Target, the Cd(II)/Pb(II)-responsive transcriptional regulator from an unclassified Synechococcus (possibly one domain of it): MDAVMRIGELASATGVAVETLRFYEQEQLLTPPRRSRANYRLYTEDHLEQVRFIRHCRSLDIGIDEIRRLLSLRSHPNQSCLAVNRLLDEKLLQVDHRLRELQDLQAELQQLRSCCTAPATAADCGILQSLEQAAQPDH

Starting minibinder: VSPRARRIFALVVELARDTDDDEEYREAFRRAKADARRLGVSRETYRDVLAYYFDNPEAARRALRQ

Modelled complex:
């Protein structure tokens, strides 16, 4: 006798709001649940696992269409994993790009901080002078 | 995505939060799909923006206040 859950219980167990679970169903990310005689949805442990998988993918900024493809591969384990590898490669490139942007920002802030050893006034401040100079267009 | 498009999607998410009725829920999504089509928003972008607002309900509330 497998445990069944109503949508509120599934939401509590996964930490995903009821309206978000309905969105996942609307986007066909969940196996369609059985309906009770009173026509409310009955979810199983398989649905719980699906929601947890989706939530984890969302935490990695994986898009809805990409999650659908990953769920399809889980249902057909003999299919090639090339799509998964491509997805991960794309996410790693995005992370690498973001890291480089943050490193560039850090370097800029460090350089600005080093422009002033002991400023006496705002007019004498090397940081303010550097920011003003960088803001000017150059032909 | 334009600020007008963001407000439309944020509104759909907030209406979906407030209803228990399946038909009202489906109608909200039907309207969002029609509005996205009218504004030229791709289906991929439409889904990802909705997912973003479902993941971030305070951002949806902020979008509606603008």
């Amino acid at each position: 006798m497998d445990a069944v859950m109503r949508i509120g219980e599934l939401a509590s167990a996964t930490g995903v709001a009821v309206e978000t679970l309905r969105f996942y169903e609307q986007e066909q990310l969940l196996t369609p649940p059985r309906r009770s005689r009173a026509n409310y949805r009955l979810y199983t442990e398989d649905h719980l696992e699906q929601v947890r998988f989706i939530r984890h993918c969302r935490s990695l900024d994986i898009g809805i269409d990409e999650i659908r493809r990953l769920l399809s591969l889980r249902s057909h384990p003999n299919q090639s994993c090339l799509a998964v590898n491509r997805l991960l490669d794309e996410k790693l490139l995005q992370v690498d790009h973001r890291l480089r942007e943050l490193q560039d920002l850090q370097a800029e802030l460090q350089q600005l901080r080093s422009c002033c050893t002991a400023p006496a006034t705002a007019a004498d401040c090397g940081i303010l002078q550097s920011l003003e100079q960088a803001a000017q267009p150059d032909h | 995505v334009s600020p007008r498009a963001r407000r439309i999607f944020a509104l759909v998410v907030e209406l979906a939060r407030d209803t228990d009725d399946d038909e009202e829920y489906r109608e909200a999504f039907r309207r969002a799909k029609a509005d996205a089509r009218r504004l030229g928003v791709s289906r991929e972008t439409y889904r990802d923006v909705l997912a973003y607002y479902f993941d971030n309900p305070e951002a949806a509330r902020r979008a509606l206040r603008q």

All structures and outcomes here are model predictions, and none has been tested in an experiment.

## Candidate 1: D48V and A51F

Together, D48V and A51F are predicted to weaken binding to the target. Both sit in the binder's third helix, where D48 hydrogen bonds to the backbone of target I64 and A51 rests against target F23 and I64. Valine cannot make that side-chain bond, and phenylalanine may be too large for alanine's space. The variant has no reliable docked position, so these explanations are inferences. The starting design remains the parent sequence.

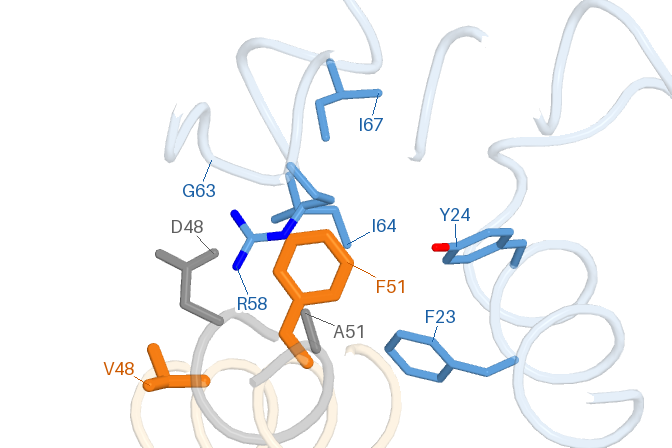
A51F and D48V near target F23, R58 and I64, with old side chains in gray, new ones in orange and target residues in blue. Only one of the repeated predictions is pictured each time, with dashes for its possible hydrogen bonds; the description keeps to bonds found in a majority of the models.

## Candidate 2: F29Y

F29Y is expected to improve binding. In the second helix, the ring keeps its packing against target F23 and Q26, while the added hydroxyl hydrogen bonds to target E27. Gaining a polar partner without giving up packing is a plausible source of the benefit. Elsewhere, binder A16 gains a backbone hydrogen bond to target R22, and binder Y25 loses its bonds to the backbone of target E19 and F23. F29Y joins the parent sequence.

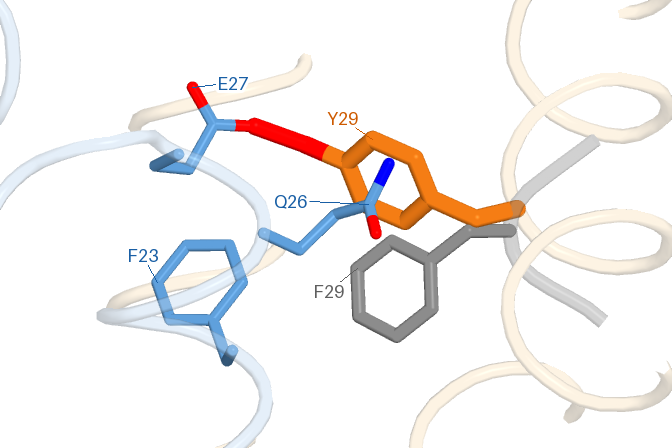
F29Y beside target F23, Q26 and E27.

## Candidate 3: A16Y, E44K and A51D

Assuming the binder acquires A16Y, E44K and A51D, the predicted complex will be much less stable. A51D puts a charge against the hydrophobic target residues F23 and I64, which is probably costly. A16Y adds bulk where the first helix's backbone bonds to target R22, and E44K reverses a charge that only grazes target D65. No dependable binding arrangement emerges, and the effects cannot be separated. All three edits are dropped.

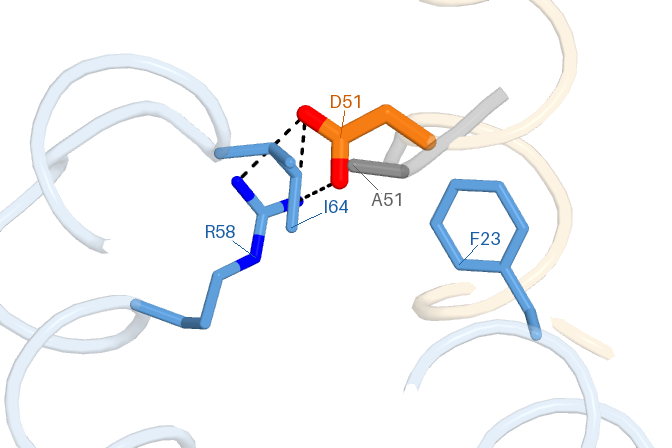
A51D with target F23, R58 and I64.

## Candidate 4: D22A

Put simply, D22A makes this binder stick to the target less tightly in the model. Binder D22, in the second helix, forms salt bridges with target R22 and R41. Alanine forms neither and only brushes R41, and the backbone bond from binder A16 to target R22 also disappears. This arginine-rich patch seems to need a negative partner, and D22 stays.

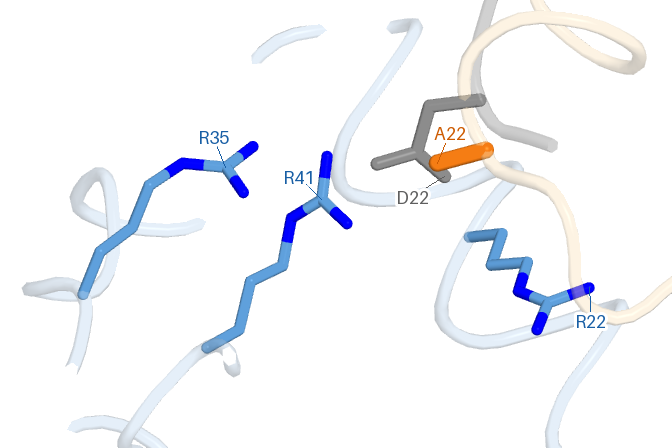
Binder edit D22A among target R22, R35 and R41.

## Candidate 5: F54L

With F54L, the binder may well bind the target less avidly, according to the prediction. F54 lies in the third helix and packs against target E19, T20 and F23. Leucine is also hydrophobic but offers less surface, which may matter in this parent sequence. The model cannot place the variant with confidence, leaving its contacts unknown, and the edit is not kept.

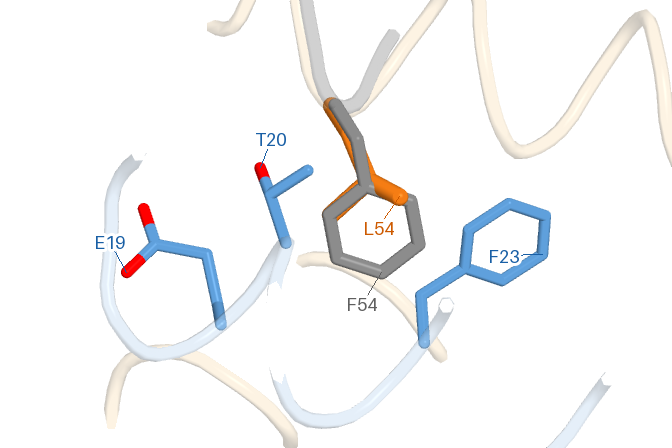
F54L next to target E19, T20 and F23.

## Candidate 6: R17K, Y29A and Y52F

The combination of R17K, Y29A and Y52F leaves predicted binding about unchanged. Binder position 17 loses its packing and salt bridge with target E19, and position 29 loses its ring packing and its bond to target E27. Position 52 has only marginal contact with target R58 either way. Binder D48 also loses its bond to target I64.

New contacts may compensate: binder P57 packs against target A17 and E19, and binder R61 pairs with E19. Y29 is evidently not indispensable in every setting, but the parent sequence stays as it is.

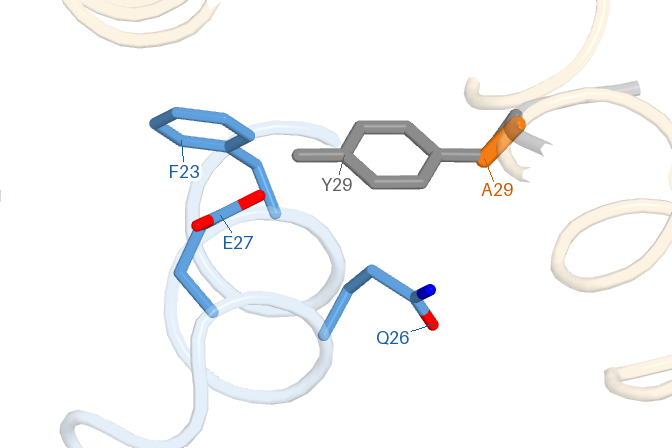
Y29A with target F23, Q26 and E27.

## Candidate 7: A16K and R47D

A16K with R47D is expected to weaken binding greatly. R47, in the third helix, packs against target E27 and I64 and forms salt bridges with target E27 and D65. Aspartate would face those two acids with a like charge, a likely source of repulsion. A16K may contribute by bringing a positive charge near target R22. The variant has no trustworthy placement, and neither edit is retained.

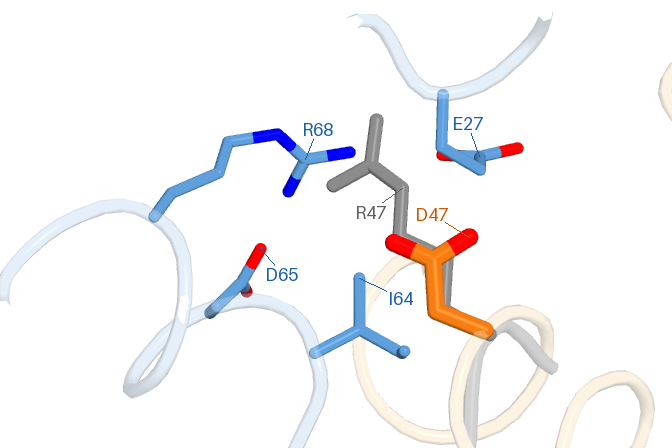
R47D among target E27, I64, D65 and R68.

## Candidate 8: R31L and F54L

If the binder acquires R31L and F54L, the modelled complex will be far less stable. Binder R31, in the second helix, has no consistent target contact, while F54L again removes the ring beside target E19, T20 and F23. The setback is larger than with F54L alone, so R31L may act indirectly, perhaps through the binder's fold. Without a reliable docked structure, contacts cannot settle this. Both edits are discarded.

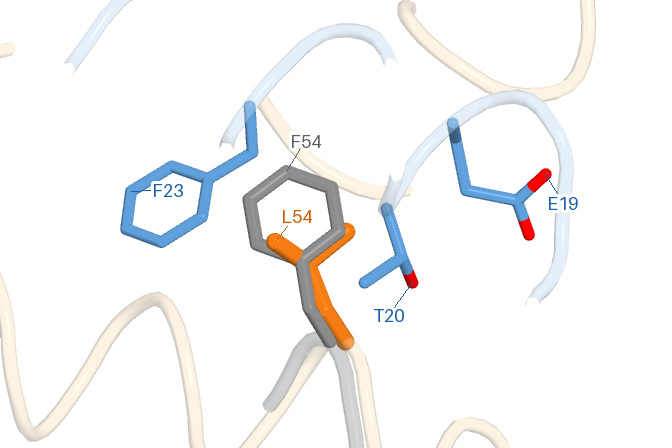
F54L against target E19, T20 and F23.

## Candidate 9: Y25F and D48N

In short, Y25F and D48N are predicted to make this binder stick more tightly. Binder F25 packs against target R22 as tyrosine did, and the hydroxyl it sheds had no target partner in the parent sequence. N48 preserves the hydrogen bond to the backbone of target I64 while removing a negative charge near target D65. Both changes might lower the cost of forming the interface, but the unchanged contacts do not explain the gain. Both are carried forward.

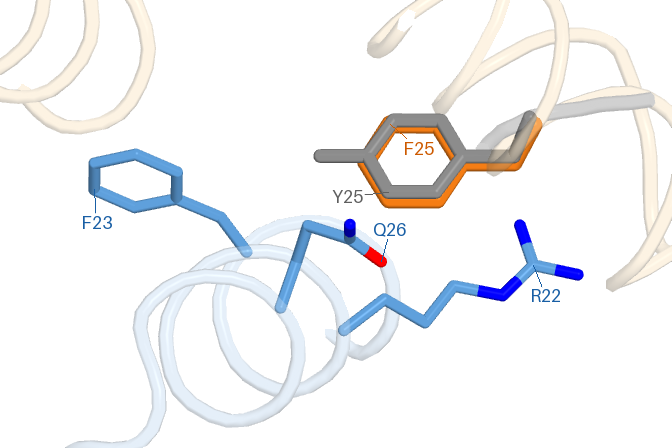
Y25F beside target R22, F23 and Q26.

## Candidate 10: L50H, F54Y and D55N

With L50H, F54Y and D55N, the model suggests the binder may well bind far less avidly. All three lie in the third helix. The first two add polar groups to side chains that pack against target F23, and the third removes the charge behind a salt bridge with target R58. Any of these could hurt, and the model finds no convincing way to dock the variant. The parent sequence is unchanged.

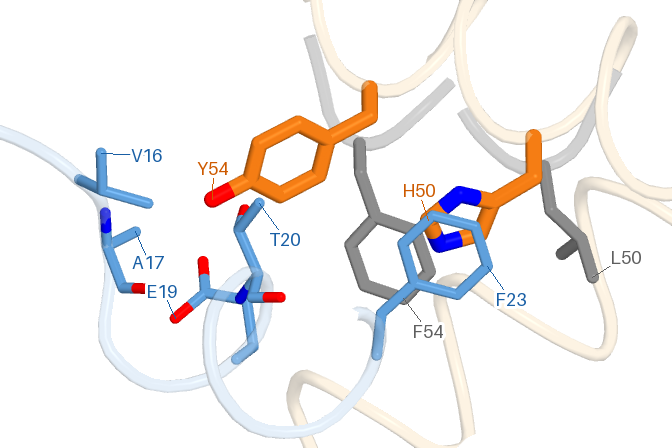
F54Y and L50H, with the variant laid onto the parent sequence's pose, near target E19, T20 and F23.

## Candidate 11: N48D and F54L

N48D and F54L together sharply weaken predicted binding. Yet D48 still bonds to the backbone of target I64, and L54 still packs against target E19, T20 and F23. Binder D22 even gains a salt bridge with target R35, and binder F25 gains packing against target Q26. The contacts do not account for the loss, although the restored charge and smaller side chain are both possible causes. Neither edit is adopted.

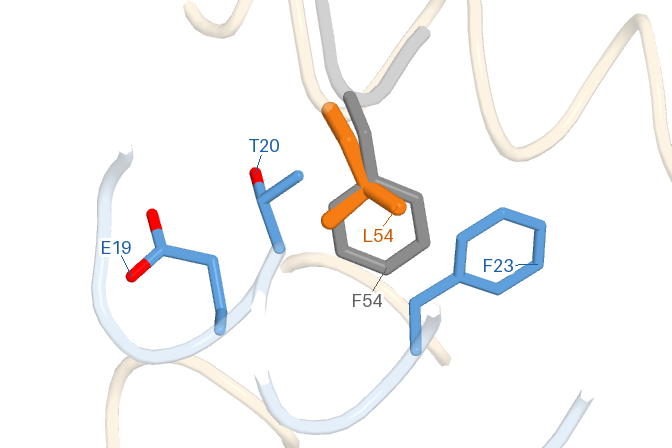
F54L with target E19, T20 and F23.

## Candidate 12: D22L and L50W

D22L with L50W is expected to weaken binding severely. Leucine cannot replace the salt bridges from binder D22 to target R22 and R41, a loss that fits the result for D22A. Tryptophan may also crowd the spot where binder L50 meets target F23. The variant's position on the target is too uncertain to check either idea, and both edits are set aside.

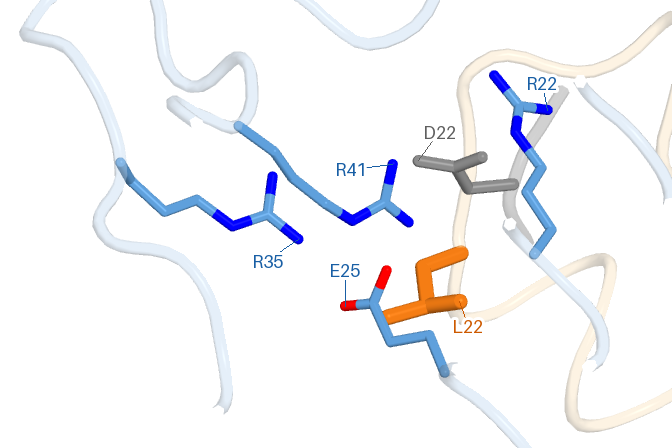
Binder edit D22L near target R22, E25, R35 and R41.

## Candidate 13: R43G, E44R and D55E

Assuming the binder takes on R43G, E44R and D55E, the computed complex will be more stable. In the third helix, E44R turns a like-charge encounter with target D65 into salt bridges with target D65 and E66. The longer E55 keeps the salt bridge to target R58 and now packs against it too. Position 43 makes no lasting target contact before or after.

Better charge matching plausibly outweighs the loss of the salt bridge between binder R47 and target E27, though no edit is tested alone. All three enter the parent sequence.

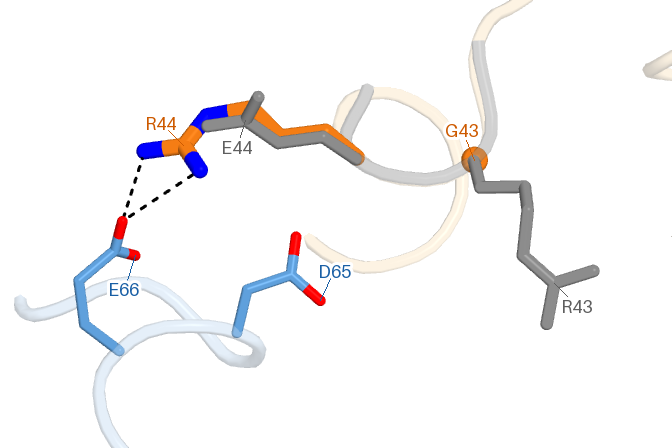
E44R and R43G with target D65 and E66.

## Candidate 14: A16F and R17G

Simply put, A16F and R17G make this binder stick much less tightly in the prediction. In the first helix, F16 still packs against target E19 but lacks alanine's backbone bond to target R22. G17 keeps only a trace of arginine's contact with E19, and binder D21 also loses a backbone bond to target R22. Added bulk and glycine's flexibility may unsettle this helix end and the adjoining loop. The pair is not kept.

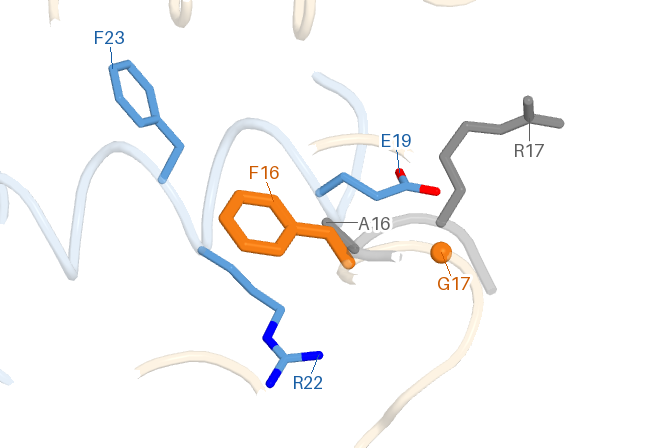
A16F and R17G beside target E19, R22 and F23.

## Candidate 15: L50F

With L50F, the binder may well bind less avidly, going by the model. Phenylalanine packs against target F23, as leucine does. Elsewhere, binder F54 gains a backbone hydrogen bond to target T20, while binder R44 loses its salt bridge with target D65. The ring may shift the third helix a little, though the contacts give no clear cause. L50 stays.

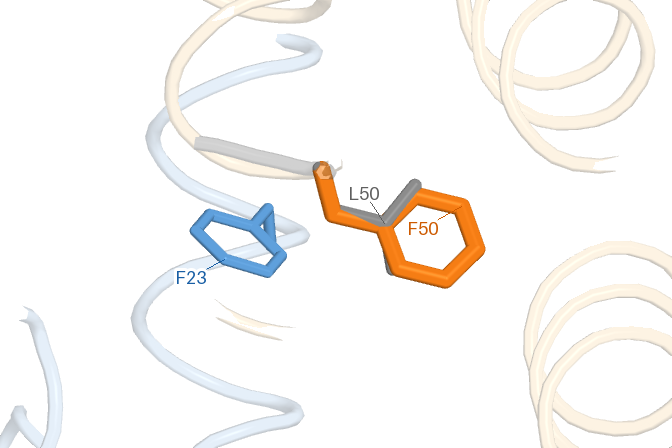
L50F against target F23.

## Candidate 16: V13A and F54L

V13A and F54L together are predicted to strengthen binding. Position 13, in the first helix, has no persistent target contact as either residue. L54 packs against target E19 and F23 but no longer T20. Binder F25 now reaches target F23, and binder R47 regains its salt bridge with target E27. Binder R26 is no longer close to the like charge of target R35. In exchange, binder D21 loses its backbone bond to target R22, and binder R44 its salt bridge with target D65.

Every earlier candidate containing F54L fared worse, so its effect appears to depend on context. V13A may let the helices settle differently, but edits adopted along the way could also matter. Both edits join the parent sequence.

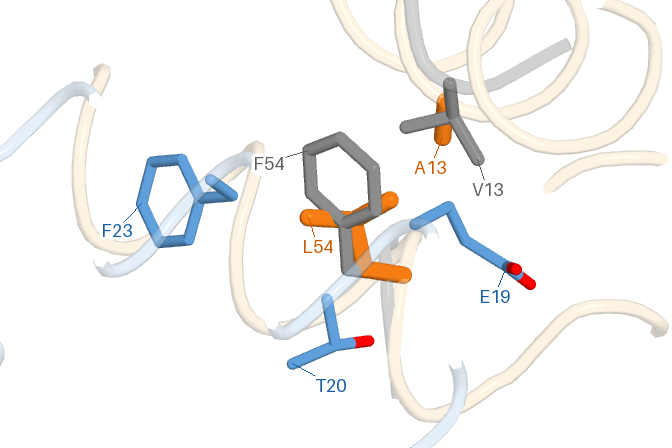
F54L and V13A with target E19, T20 and F23.

## Candidate 17: L50I

L50I is expected to weaken binding. Isoleucine still packs against target F23, so the contacts offer no explanation. It branches closer to the backbone than leucine, which may suit the helix or the local packing less well. The parent sequence keeps L50.

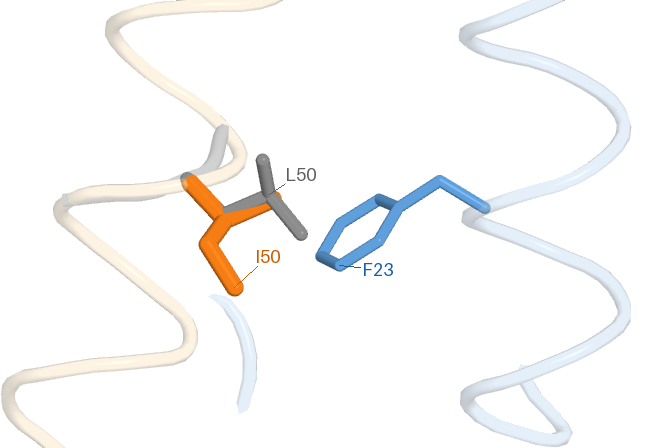
L50I beside target F23.

## What the predictions favor

The best design is candidate 16, which carries V13A, Y25F, F29Y, R43G, E44R, D48N, F54L and D55E. Its interface is confidently modelled, and its predicted binding is far better than that of the starting design.

Final sequence: VSPRARRIFALVAELARDTDDDEEFREAYRRAKADARRLGVSGRTYRNVLAYYLENPEAARRALRQ

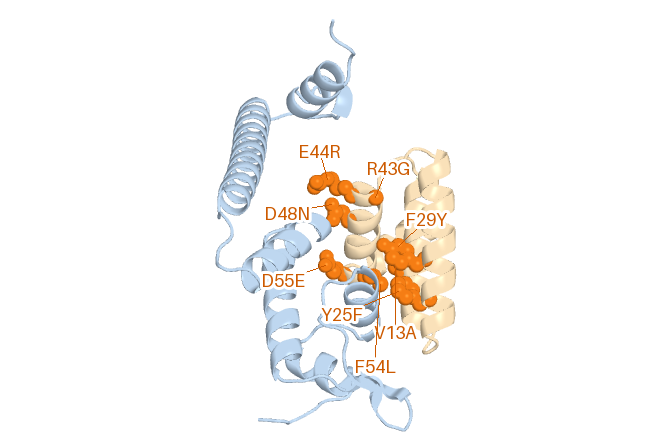
The whole final complex, with the target in pale blue, the binder in pale orange and the side chains that differ from the start as orange spheres.

The predictions favor a close hydrophobic fit around target F23, supplied by binder F25, Y29, L50, A51 and L54. Y29 also hydrogen bonds to target E27. Leucine fares best of the residues tried at position 50, and alanine at 51, although replacements at 51 come only alongside other edits. At position 54, leucine is favored only in the later sequence that includes A13.

Around this patch, the model favors complementary charges. Binder acids at 22 and 55 meet target R22, R41 and R58, while binder arginines at 17, 44 and 47 meet target E19, E27, D65 and E66. A neutral hydrogen-bonding side chain at binder position 48 suits the backbone of target I64, and a small residue at 16 accompanies the backbone bond to target R22.

The results argue against removing the acid at binder position 22 or placing one at 47. They also disfavor extra bulk at 16, 50 or 51, and polar replacements at 50 or 51, though much of this evidence comes from combined edits.